Q: The target is a bacterial 4Fe-4S ferredoxin-type domain-containing protein: MGYHEWKSCIDACLQCAAVCNHCAASCTQEDDVNMMANCIALDMQCAAVCYTAAQLMSMGSDKAKAMCVICAELCEACGNECGKHDMKHCQECSQLCLACAQECRKMAA

The starting binder is an antibody Fv: VH: EVQLVESGGGLVQPGGSLRLSCAASGLTISEYDMRWVRQAPGKGLEWVSLISHEGSTKYADSVKGRFIISRHNSKNILYLQMNSLRAEDTAVYFCARMFTIRDGPVWGQGTAVTVSA VL: DIQLTQSPSFLSASVGDRVTITCRASQGIDDALAWYQQKPGRAPKLLIYAADKLQSGVPSRFSGSGSGTVFTLTISSLQPEDFATYYCQQYESISLTFGQGTKLEIK

Predicted starting complex, target first:
Amino acid sequence: MGYHEWKSCIDACLQCAAVCNHCAASCTQEDDVNMMANCIALDMQCAAVCYTAAQLMSMGSDKAKAMCVICAELCEACGNECGKHDMKHCQECSQLCLACAQECRKMAA
Amino acid sequence: EVQLVESGGGLVQPGGSLRLSCAASGLTISEYDMRWVRQAPGKGLEWVSLISHEGSTKYADSVKGRFIISRHNSKNILYLQMNSLRAEDTAVYFCARMFTIRDGPVWGQGTAVTVSA
Amino acid sequence: DIQLTQSPSFLSASVGDRVTITCRASQGIDDALAWYQQKPGRAPKLLIYAADKLQSGVPSRFSGSGSGTVFTLTISSLQPEDFATYYCQQYESISLTFGQGTKLEIK
């Protein structure tokens, strides 16, 4: 029931978690890591909640909608922060996080 | 629409100073990483400086210690203070907001700086 | 810094020709490469981003390929308006760099 109905949101969360981890790792390669600090912090938070949201949705948990509200907020914050940087890994992260936030809002509605 | 307009270029003697301005409309410069890029006559593009949306700055080695990027958020203006100017600083200077997820980059038309005795 | 080297630096071609420009990076940059066109007295115009994605409004005769360290820009059938200087630019690192440029002139 929940898994198949929520499959689009589950997939978006897993993609977002992966790209957020990639972006965080890429940001640590900059000589001036401090310039990337907010991006890294939001990437790590977004990845964590996206994995959790995907897990709860896959299990049909009655907490899945509540988790998706939090996930949408963090994905939107992460997407907006990363989108301010012009490196490709930041832009790719922004795109997937904002798409994930939309999916999570639809699921929580 | 989205527009960047540079000004403040001109002729200056070696060792002199000049401040470039970049007025932005249709975007809020404090919400993006903003850059200066220059192009010497008949030469390629060279990155000069960056101010991050958080206010951190970075410079190309060729200008470090001589140039200062800054911005005035409420006026929506980006600045490049150029000190101790050298002949090799002669170029057209562009301000730019580089690629975003929704839009391509936005470049100004450039302002020319000539450093000669 | 990541160095980008373009070849050729200068290219002479005729309208209708197919041309290829190569950009080599000093280290791997995945697909974080953009191509720009610049005409004299003008700001650069983005053609290709993410190595192979065509920017909106750019004619389909432009295409890009490559990943890692070697990238190509191809113009399948030159038009009169395509005579310009072309630059590759990497955006893998916050320290953006440009290739030295390839000037494309009419034969």
């Amino acid at each position: 029931m929940g898994y198949h109905e929520w499959k689009s949101c589950i997939d978006a969360c897993l993609q977002c978690a992966a790209v957020c981890n990639h972006c965080a790792a890429s940001c640590t390669q900059e000589d001036d890591v401090n310039m990337m600090a907010n991006c890294i912090a939001l990437d790590m938070q977004c990845a964590a909640v996206c994995y959790t949201a995907a897990q709860l949705m896959s299990m049909g948990s009655d907490k899945a909608k509540a988790m998706c509200v939090i996930c949408a907020e963090l994905c939107e914050a992460c997407g907006n922060e990363c989108g301010k940087h012009d490196m490709k890994h930041c832009q790719e992260c922004s795109q997937l996080c904002l798409a994930c936030a939309q999916e999570c809002r639809k699921m929580a509605a | 629409e989205v527009q960047l307009v540079e000004s403040g270029g001109g002729l200056v003697q070696p060792g002199g100073s000049l401040r470039l301005s970049c007025a932005a409309s249709g975007l809020t410069i404090s919400e993006y990483d903003m850059r200066w890029v220059r192009q010497a006559p008949g030469k390629g593009l060279e990155w000069v400086s960056l101010i991050s949306h958080e206010g951190s700055t970075k410079y190309a080695d060729s200008v470090k210690g001589r140039f200062i990027i800054s911005r005035h958020n409420s006026k929506n203006i980006l600045y490049l203070q150029m000190n101790s100017l050298r002949a090799e600083d002669t170029a057209v200077y562009f301000c730019a907001r580089m690629f975003t997820i929704r839009d391509g980059p936005v470049w100004g038309q450039g302002t020319a700086v000539t450093v000669s005795a | 810094d990541i160095q980008l080297t373009q070849s050729p630096s200068f290219l002479s071609a005729s309208v209708g020709d197919r041309v290829t420009i190569t950009c080599r990076a000093s280290q791997g940059i995945d697909d974080a490469l953009a191509w720009y066109q610049q005409k004299p007295g003008r700001a650069p115009k983005l053609l290709i981003y993410a190595a192979d994605k065509l920017q909106s409004g750019v004619p389909s005769r432009f295409s890009g390929s490559g990943s890692g360290t070697v990238f190509t820009l191809t113009i399948s059938s030159l038009q009169p308006e395509d005579f310009a200087t072309y630059y590759c630019q990497q955006y893998e690192s916050i320290s953006l760099t440009f290739g030295q440029g390839t000037k494309l002139e009419i034969k």

How does it sit?

A: Every structure and binding verdict here comes from computation rather than experiment. H: and L: mark the binder's heavy and light chains, each numbered sequentially; unprefixed residues are the target's.

The Fv straddles the target's loop from His85 to Met87 and neighboring helices. H:Arg35 forms a salt bridge with Asp86, and L:Asp31 forms one with Lys88. CDR-H3 lies against Gln91, Ser94 and Gln95, while CDR-H2 and CDR-L3 meet around Met35.

Q: In CDR-L1, L:Asp31 rests against Lys88 and pairs with its charge. Would L:Asp31Lys make the binder better?

A: Probably not; predicted binding is worse. The lysine only grazes Lys88, and the salt bridge disappears. Trading attraction for a like charge is the likely cost.

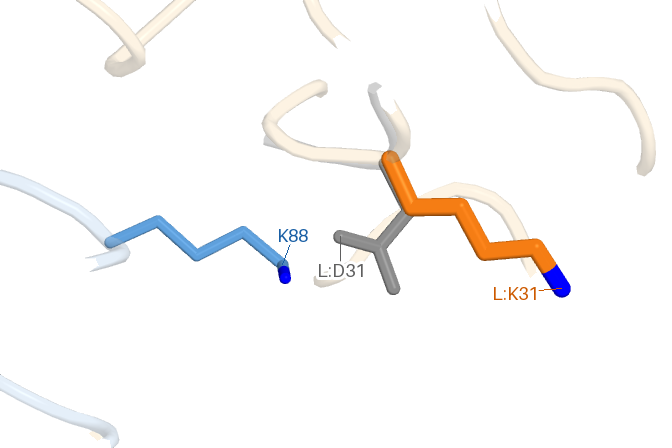
L:Asp31Lys beside Lys88, with the old side chain gray, the new one orange and the target blue. Throughout, dashed lines are the polar contacts of just the one model drawn; only those that persist from model to model count as bonds in the text.

Q: Neighboring L:Ala32 also touches Lys88. Give me a call on L:Asp31Asn/L:Ala32Asp: keep, cut, or indifferent?

A: Cut; predicted binding worsens sharply. No reliable pose emerges, so the new contacts are unknown. Removing the charge at L:31 or crowding L:32 could be responsible.

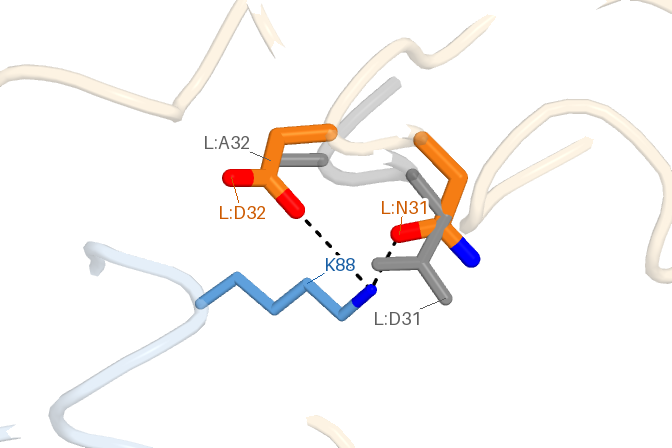
L:Asp31Asn/L:Ala32Asp with the target's Lys88.

Q: In CDR-L3, L:Ile94 contacts Glu30, Met35 and Met87, and its backbone hydrogen-bonds to Glu30. Is L:Ile94Ser worth it?

A: Not for binding; no change is expected. Serine keeps the backbone bond and Met87 contact, loses Met35, and adds a hydrogen bond to Glu30. Polar gains may offset lost packing.

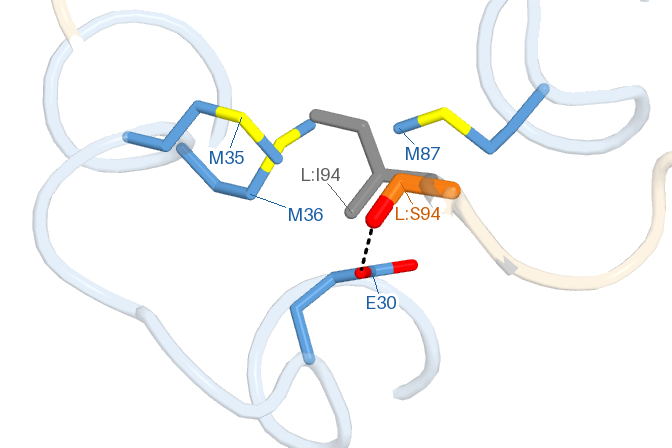
L:Ile94Ser with Glu30, Met35, Met36 and Met87.

Q: Back to L:Ala32, against Lys88. After L:Ala32Arg, does the binder hold the target more or less tightly?

A: Much less tightly, the prediction suggests, and the complex cannot be placed with confidence. A long, positive side chain probably fits badly beside Lys88.

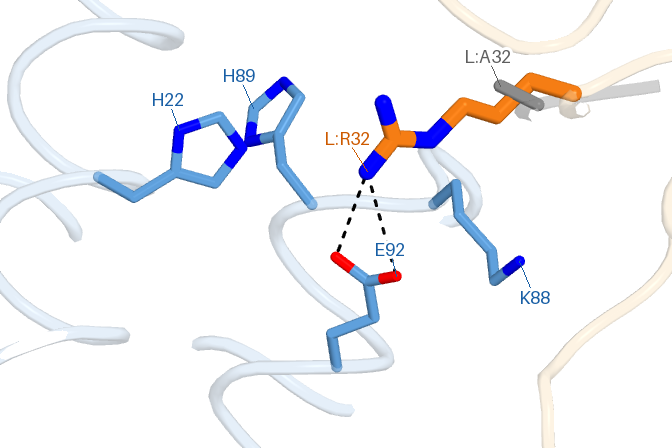
L:Ala32Arg with His22, Lys88, His89 and Glu92.

Q: H:Arg35 in CDR-H1 pairs with Asp86. Does H:Arg35Lys outperform the working design, still our starting sequence?

A: No; predicted binding is on par. Lysine preserves the salt bridge, suggesting that either positive side chain serves.

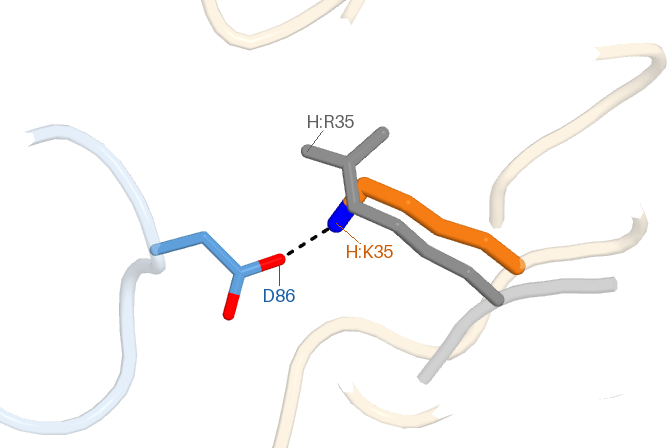
H:Arg35Lys with Asp86.

Q: H:Tyr32 brushes Gly83 and Lys84. H:Glu54, in CDR-H2, touches and hydrogen-bonds to Asn38 but lies near negative Glu81. Should H:Tyr32Glu/H:Glu54Lys count as gaining binding?

A: No, it is predicted to be neutral. H:Glu32 finds no stable contact, and H:Lys54 only skims Asn38 and Glu81. Relief from repulsion may balance the lost hydrogen bond.

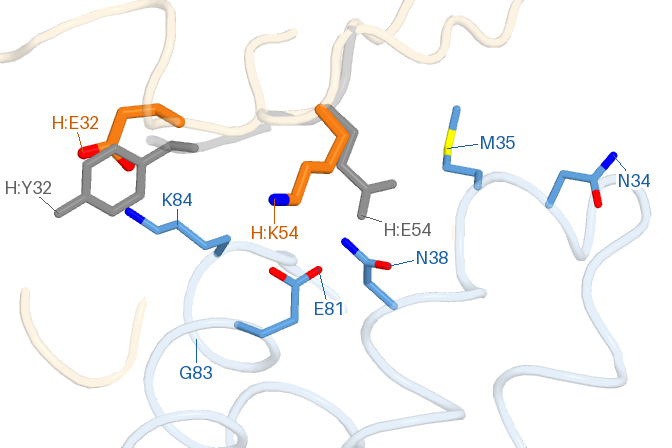
H:Tyr32Glu/H:Glu54Lys with Asn38, Glu81, Gly83 and Lys84.

Q: H:Ile101 in CDR-H3 lies on Gln91, Ser94 and Gln95, with a backbone bond to Gln91; L:Ile94 still meets Glu30, Met35 and Met87. Would H:Ile101Leu/L:Ile94Ser improve the binder?

A: Probably not; modelled binding looks unchanged. Leucine loses only Ser94, and serine behaves as before. Since L:Ile94Ser alone is neutral, leucine seems a tolerable substitute.

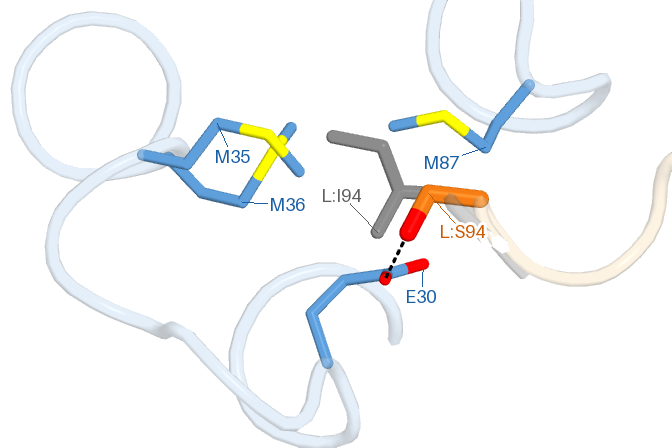
L:Ile94Ser with Glu30, Met35, Met36 and Met87.

Q: L:Ala32 touches Lys88. L:Tyr91, in CDR-L3, leans on Met87 and Lys88 and bonds to Lys88 backbone to backbone. Keep or cut L:Ala32Ser/L:Tyr91Asp?

A: Keep; predicted binding improves, making this the working design. Both new residues touch Lys88, and the backbone bond survives, though L:91 loses Met87. L:Asp30 also gains a salt bridge to Lys88. A more polar, negative surrounding plausibly suits that lysine, but this round cannot separate the replacements.

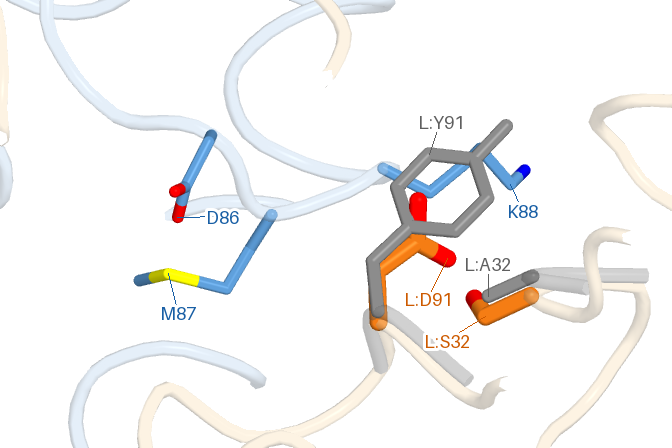
L:Ala32Ser/L:Tyr91Asp with Asp86, Met87 and Lys88.

Q: H:Asp33 in CDR-H1 hydrogen-bonds to His85 and the Lys84 backbone, and sits near negative Asp86. H:Ile101 now touches Gln95, keeping its Gln91 bond. Is H:Asp33Tyr/H:Ile101Tyr worth making?

A: Probably, yes. A gain is predicted, and both join the working design. H:Tyr33 loses the Lys84 bond but keeps one to His85, lying against His85 and Asp86. H:Tyr101 retains its backbone bond and covers Gln91, Glu92 and Gln95. Less repulsion, broader packing or both could explain the gain.

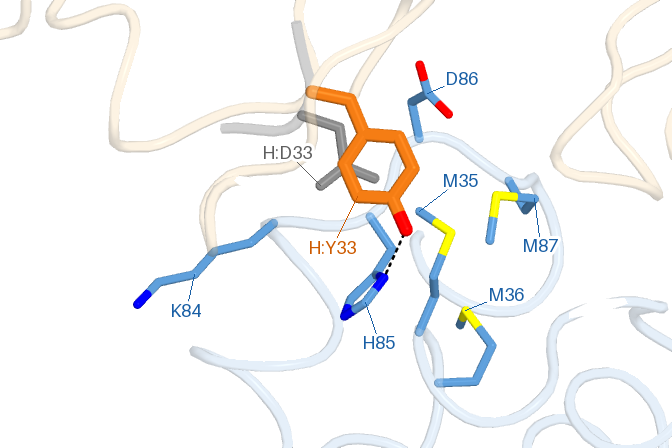
H:Asp33Tyr with Lys84, His85, Asp86 and Met87.

Q: H:Glu31 just reaches Lys84, and H:Ser52 in CDR-H2 just reaches Met35. After H:Glu31His/H:Ser52Phe, is binding stronger or weaker?

A: Far weaker, by prediction. Histidine remains marginal, while phenylalanine presses on Met35. Across the interface, L:Asp30 loses its salt bridge and L:Ser93 its bond to Glu30. The ring may shift the fit, or the lost negative charge may matter; the contacts don't settle it.

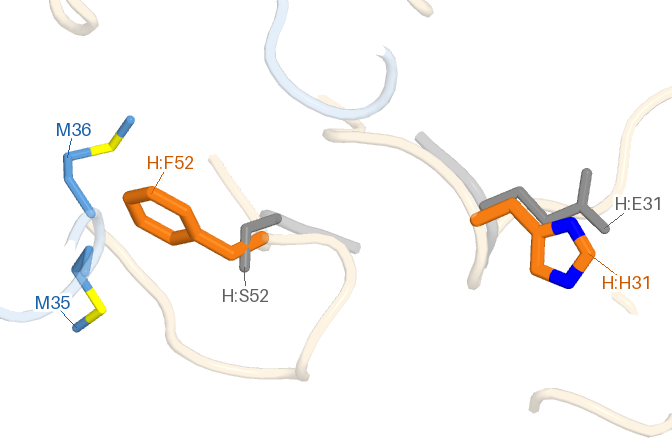
H:Glu31His/H:Ser52Phe with Met35 and Met36.

Q: Also in CDR-H2, H:His53 hydrogen-bonds to Glu81 and nestles against Lys84 and His85, while H:Ser56 touches Met35. Does H:His53Gln/H:Ser56Ala outperform the working design?

A: No, it is predicted to underperform. Glutamine bonds to the Lys84 backbone but gives up Glu81 and His85; alanine still touches Met35. Losing the histidine ring seems the likelier cause, though it is not tested alone.

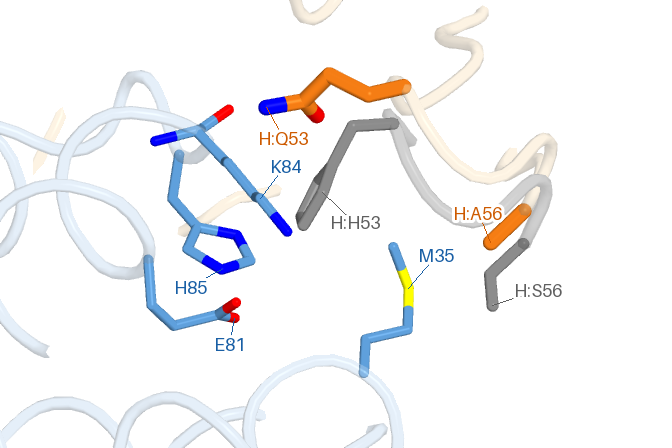
H:His53Gln/H:Ser56Ala with Met35, Glu81, Lys84 and His85.

Q: H:Phe99 in CDR-H3 now makes only glancing contact with Asp86 and Gln91. Is H:Phe99Trp a gain-of-binding variant?

A: Yes, it gains predicted binding and enters the working design. Tryptophan settles against Lys88 and Gln91. Its larger ring probably fills space that phenylalanine leaves open, offering a flat surface for those long side chains.

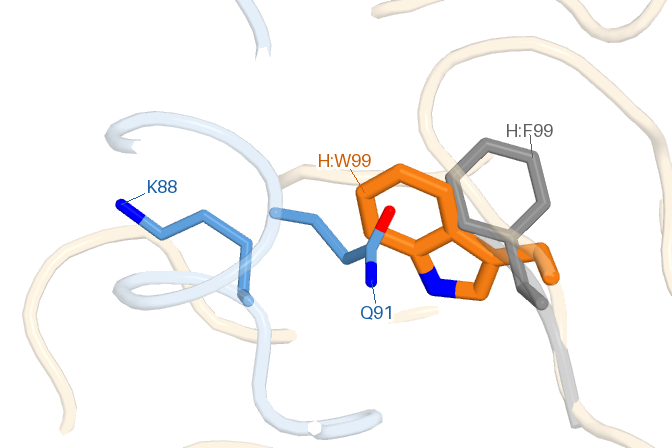
H:Phe99Trp with Lys88 and Gln91.

Q: L:Ser32 touches Lys88, while L:Glu92 in CDR-L3 skims Ser26, Glu30, Met87 and His89. Would L:Ser32Ala/L:Glu92Tyr make the binder better?

A: Probably not; computed binding looks unchanged. Alanine still meets Lys88, and tyrosine stays peripheral, although L:Asp30 loses its salt bridge. Smallness may matter more at L:32 than the hydroxyl.

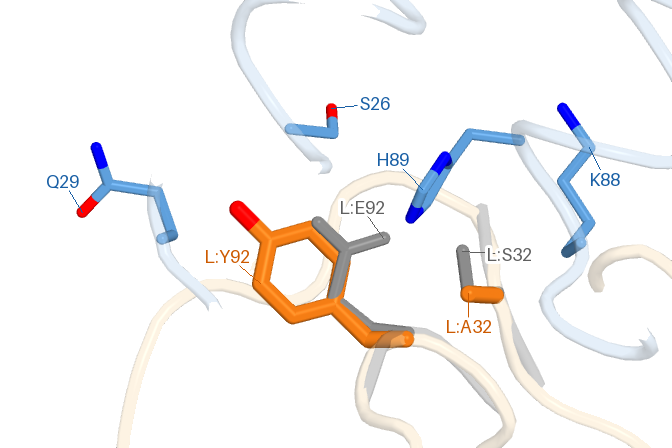
L:Ser32Ala/L:Glu92Tyr with Ser26, Gln29, Lys88 and His89.

Q: H:Met98 in CDR-H3 rests on Asp86, and L:Asp30 pairs with Lys88. What is the call on H:Met98His/L:Asp30Asn?

A: Indifferent; predicted binding is flat. Histidine keeps the Asp86 contact, while asparagine loses the salt bridge and only brushes His22. That bridge looks dispensable, unless the histidine compensates.

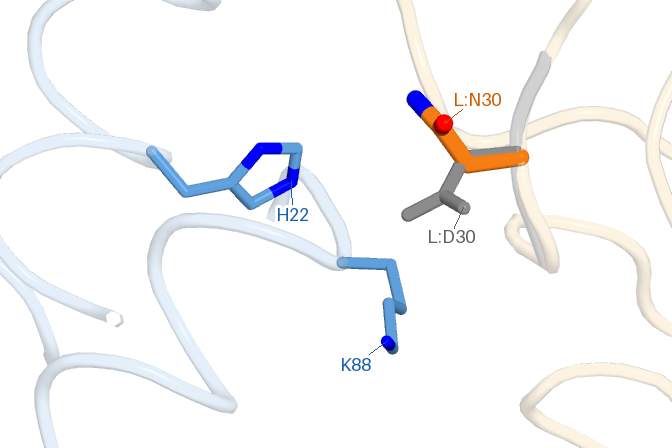
L:Asp30Asn with His22 and Lys88.

Q: L:Ala50 in CDR-L2 now touches Lys88. Is L:Ala50Trp worth it?

A: Probably not; binding is predicted to fall. Tryptophan reaches Lys88, Gln91 and Glu92, but H:Trp99 and L:Asp31 stop packing against Lys88, and the L:Asp30 bridge breaks. The new ring seems to displace better partners.

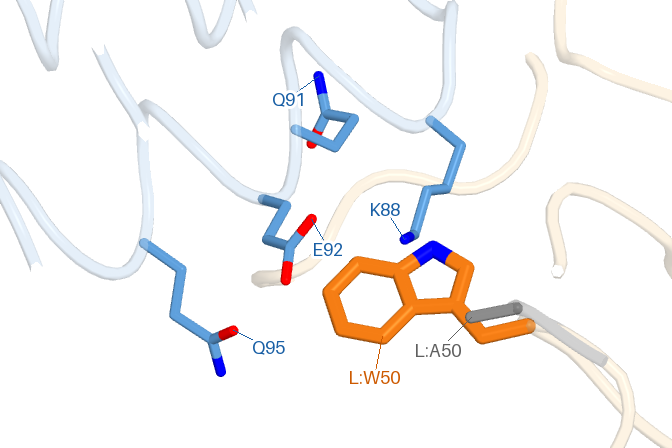
L:Ala50Trp with Lys88, Gln91, Glu92 and Gln95.

Q: L:Asp31 lies against Lys88 in a salt bridge, near the target's negative Glu92. L:Asp91 touches Lys88 and bonds to its backbone. Does L:Asp31Glu/L:Asp91Glu tighten or loosen binding?

A: It loosens it, according to the model. L:Glu31 keeps the bridge but loses the packing, L:Glu91 keeps its contacts, and the L:Asp30 bridge goes. With charge unchanged, extra length is the likely problem, at one position or both.

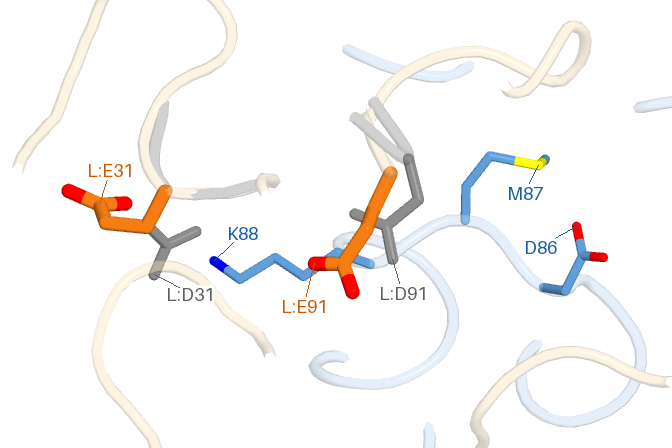
L:Asp31Glu/L:Asp91Glu with Asp86, Met87 and Lys88.

Q: H:Tyr101 now covers Ser94, Gln95 and Leu98, with its backbone bonded to Gln91, and L:Asp91 holds Lys88. Does H:Tyr101Ile/L:Asp91Tyr outperform the working design?

A: No; predicted binding is far worse. Isoleucine reaches the same residues, and tyrosine keeps its hold on Lys88 while regaining Met87. However, H:Trp99 and L:Asp30 lose Lys88, and H:Thr100 loses Gln91. A bulky, neutral L:91 may unsettle the Lys88 site, but either reversion could contribute.

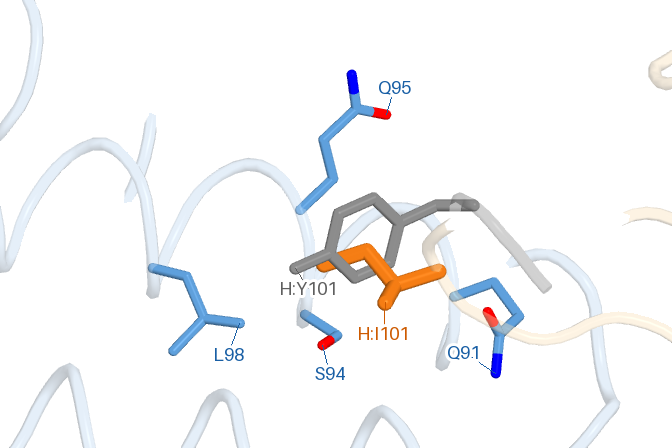
H:Tyr101Ile with Gln91, Ser94, Gln95 and Leu98.

Q: Which design is best overall?

A: The one carrying H:Asp33Tyr/H:Phe99Trp/H:Ile101Tyr/L:Ala32Ser/L:Tyr91Asp. It is predicted to bind far better than the start, with a confidently modelled interface. Its sequence is: VH: EVQLVESGGGLVQPGGSLRLSCAASGLTISEYYMRWVRQAPGKGLEWVSLISHEGSTKYADSVKGRFIISRHNSKNILYLQMNSLRAEDTAVYFCARMWTYRDGPVWGQGTAVTVSA VL: DIQLTQSPSFLSASVGDRVTITCRASQGIDDSLAWYQQKPGRAPKLLIYAADKLQSGVPSRFSGSGSGTVFTLTISSLQPEDFATYYCQQDESISLTFGQGTKLEIK

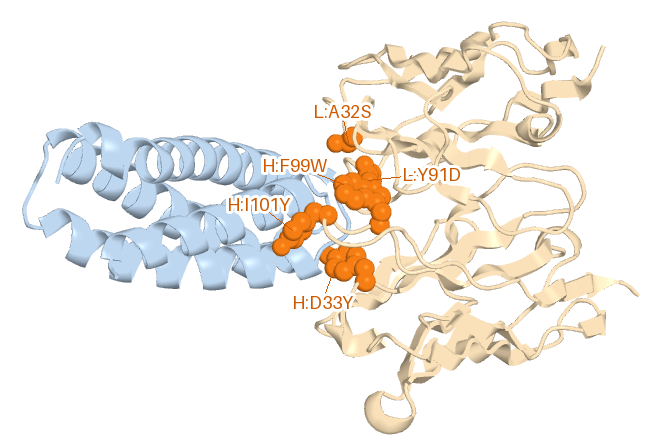
The final complex, with the target pale blue, the binder pale orange and side chains that differ from the start as orange spheres.

Q: What does this target want from a binder?

A: The predictions favor a close-fitting, negative surrounding for Lys88: short aspartates at L:31 and L:91, small residues at L:32 and L:50, and tryptophan at H:99, which also meets Gln91. Asp86 suits arginine or lysine at H:35. The favored design also has tyrosine at H:33 against His85 and Asp86, histidine at H:53 bonding to Glu81, and tyrosine at H:101 along the Gln91 to Leu98 helix, though those choices are tested only in pairs. L:94 accepts isoleucine or serine, each with its backbone bonded to Glu30.

The predictions disfavor positive charge beside Lys88, bulk at L:32 or L:50, lengthening both key aspartates, and possibly a large ring at H:52. Added contacts appear to help only when the existing fit survives.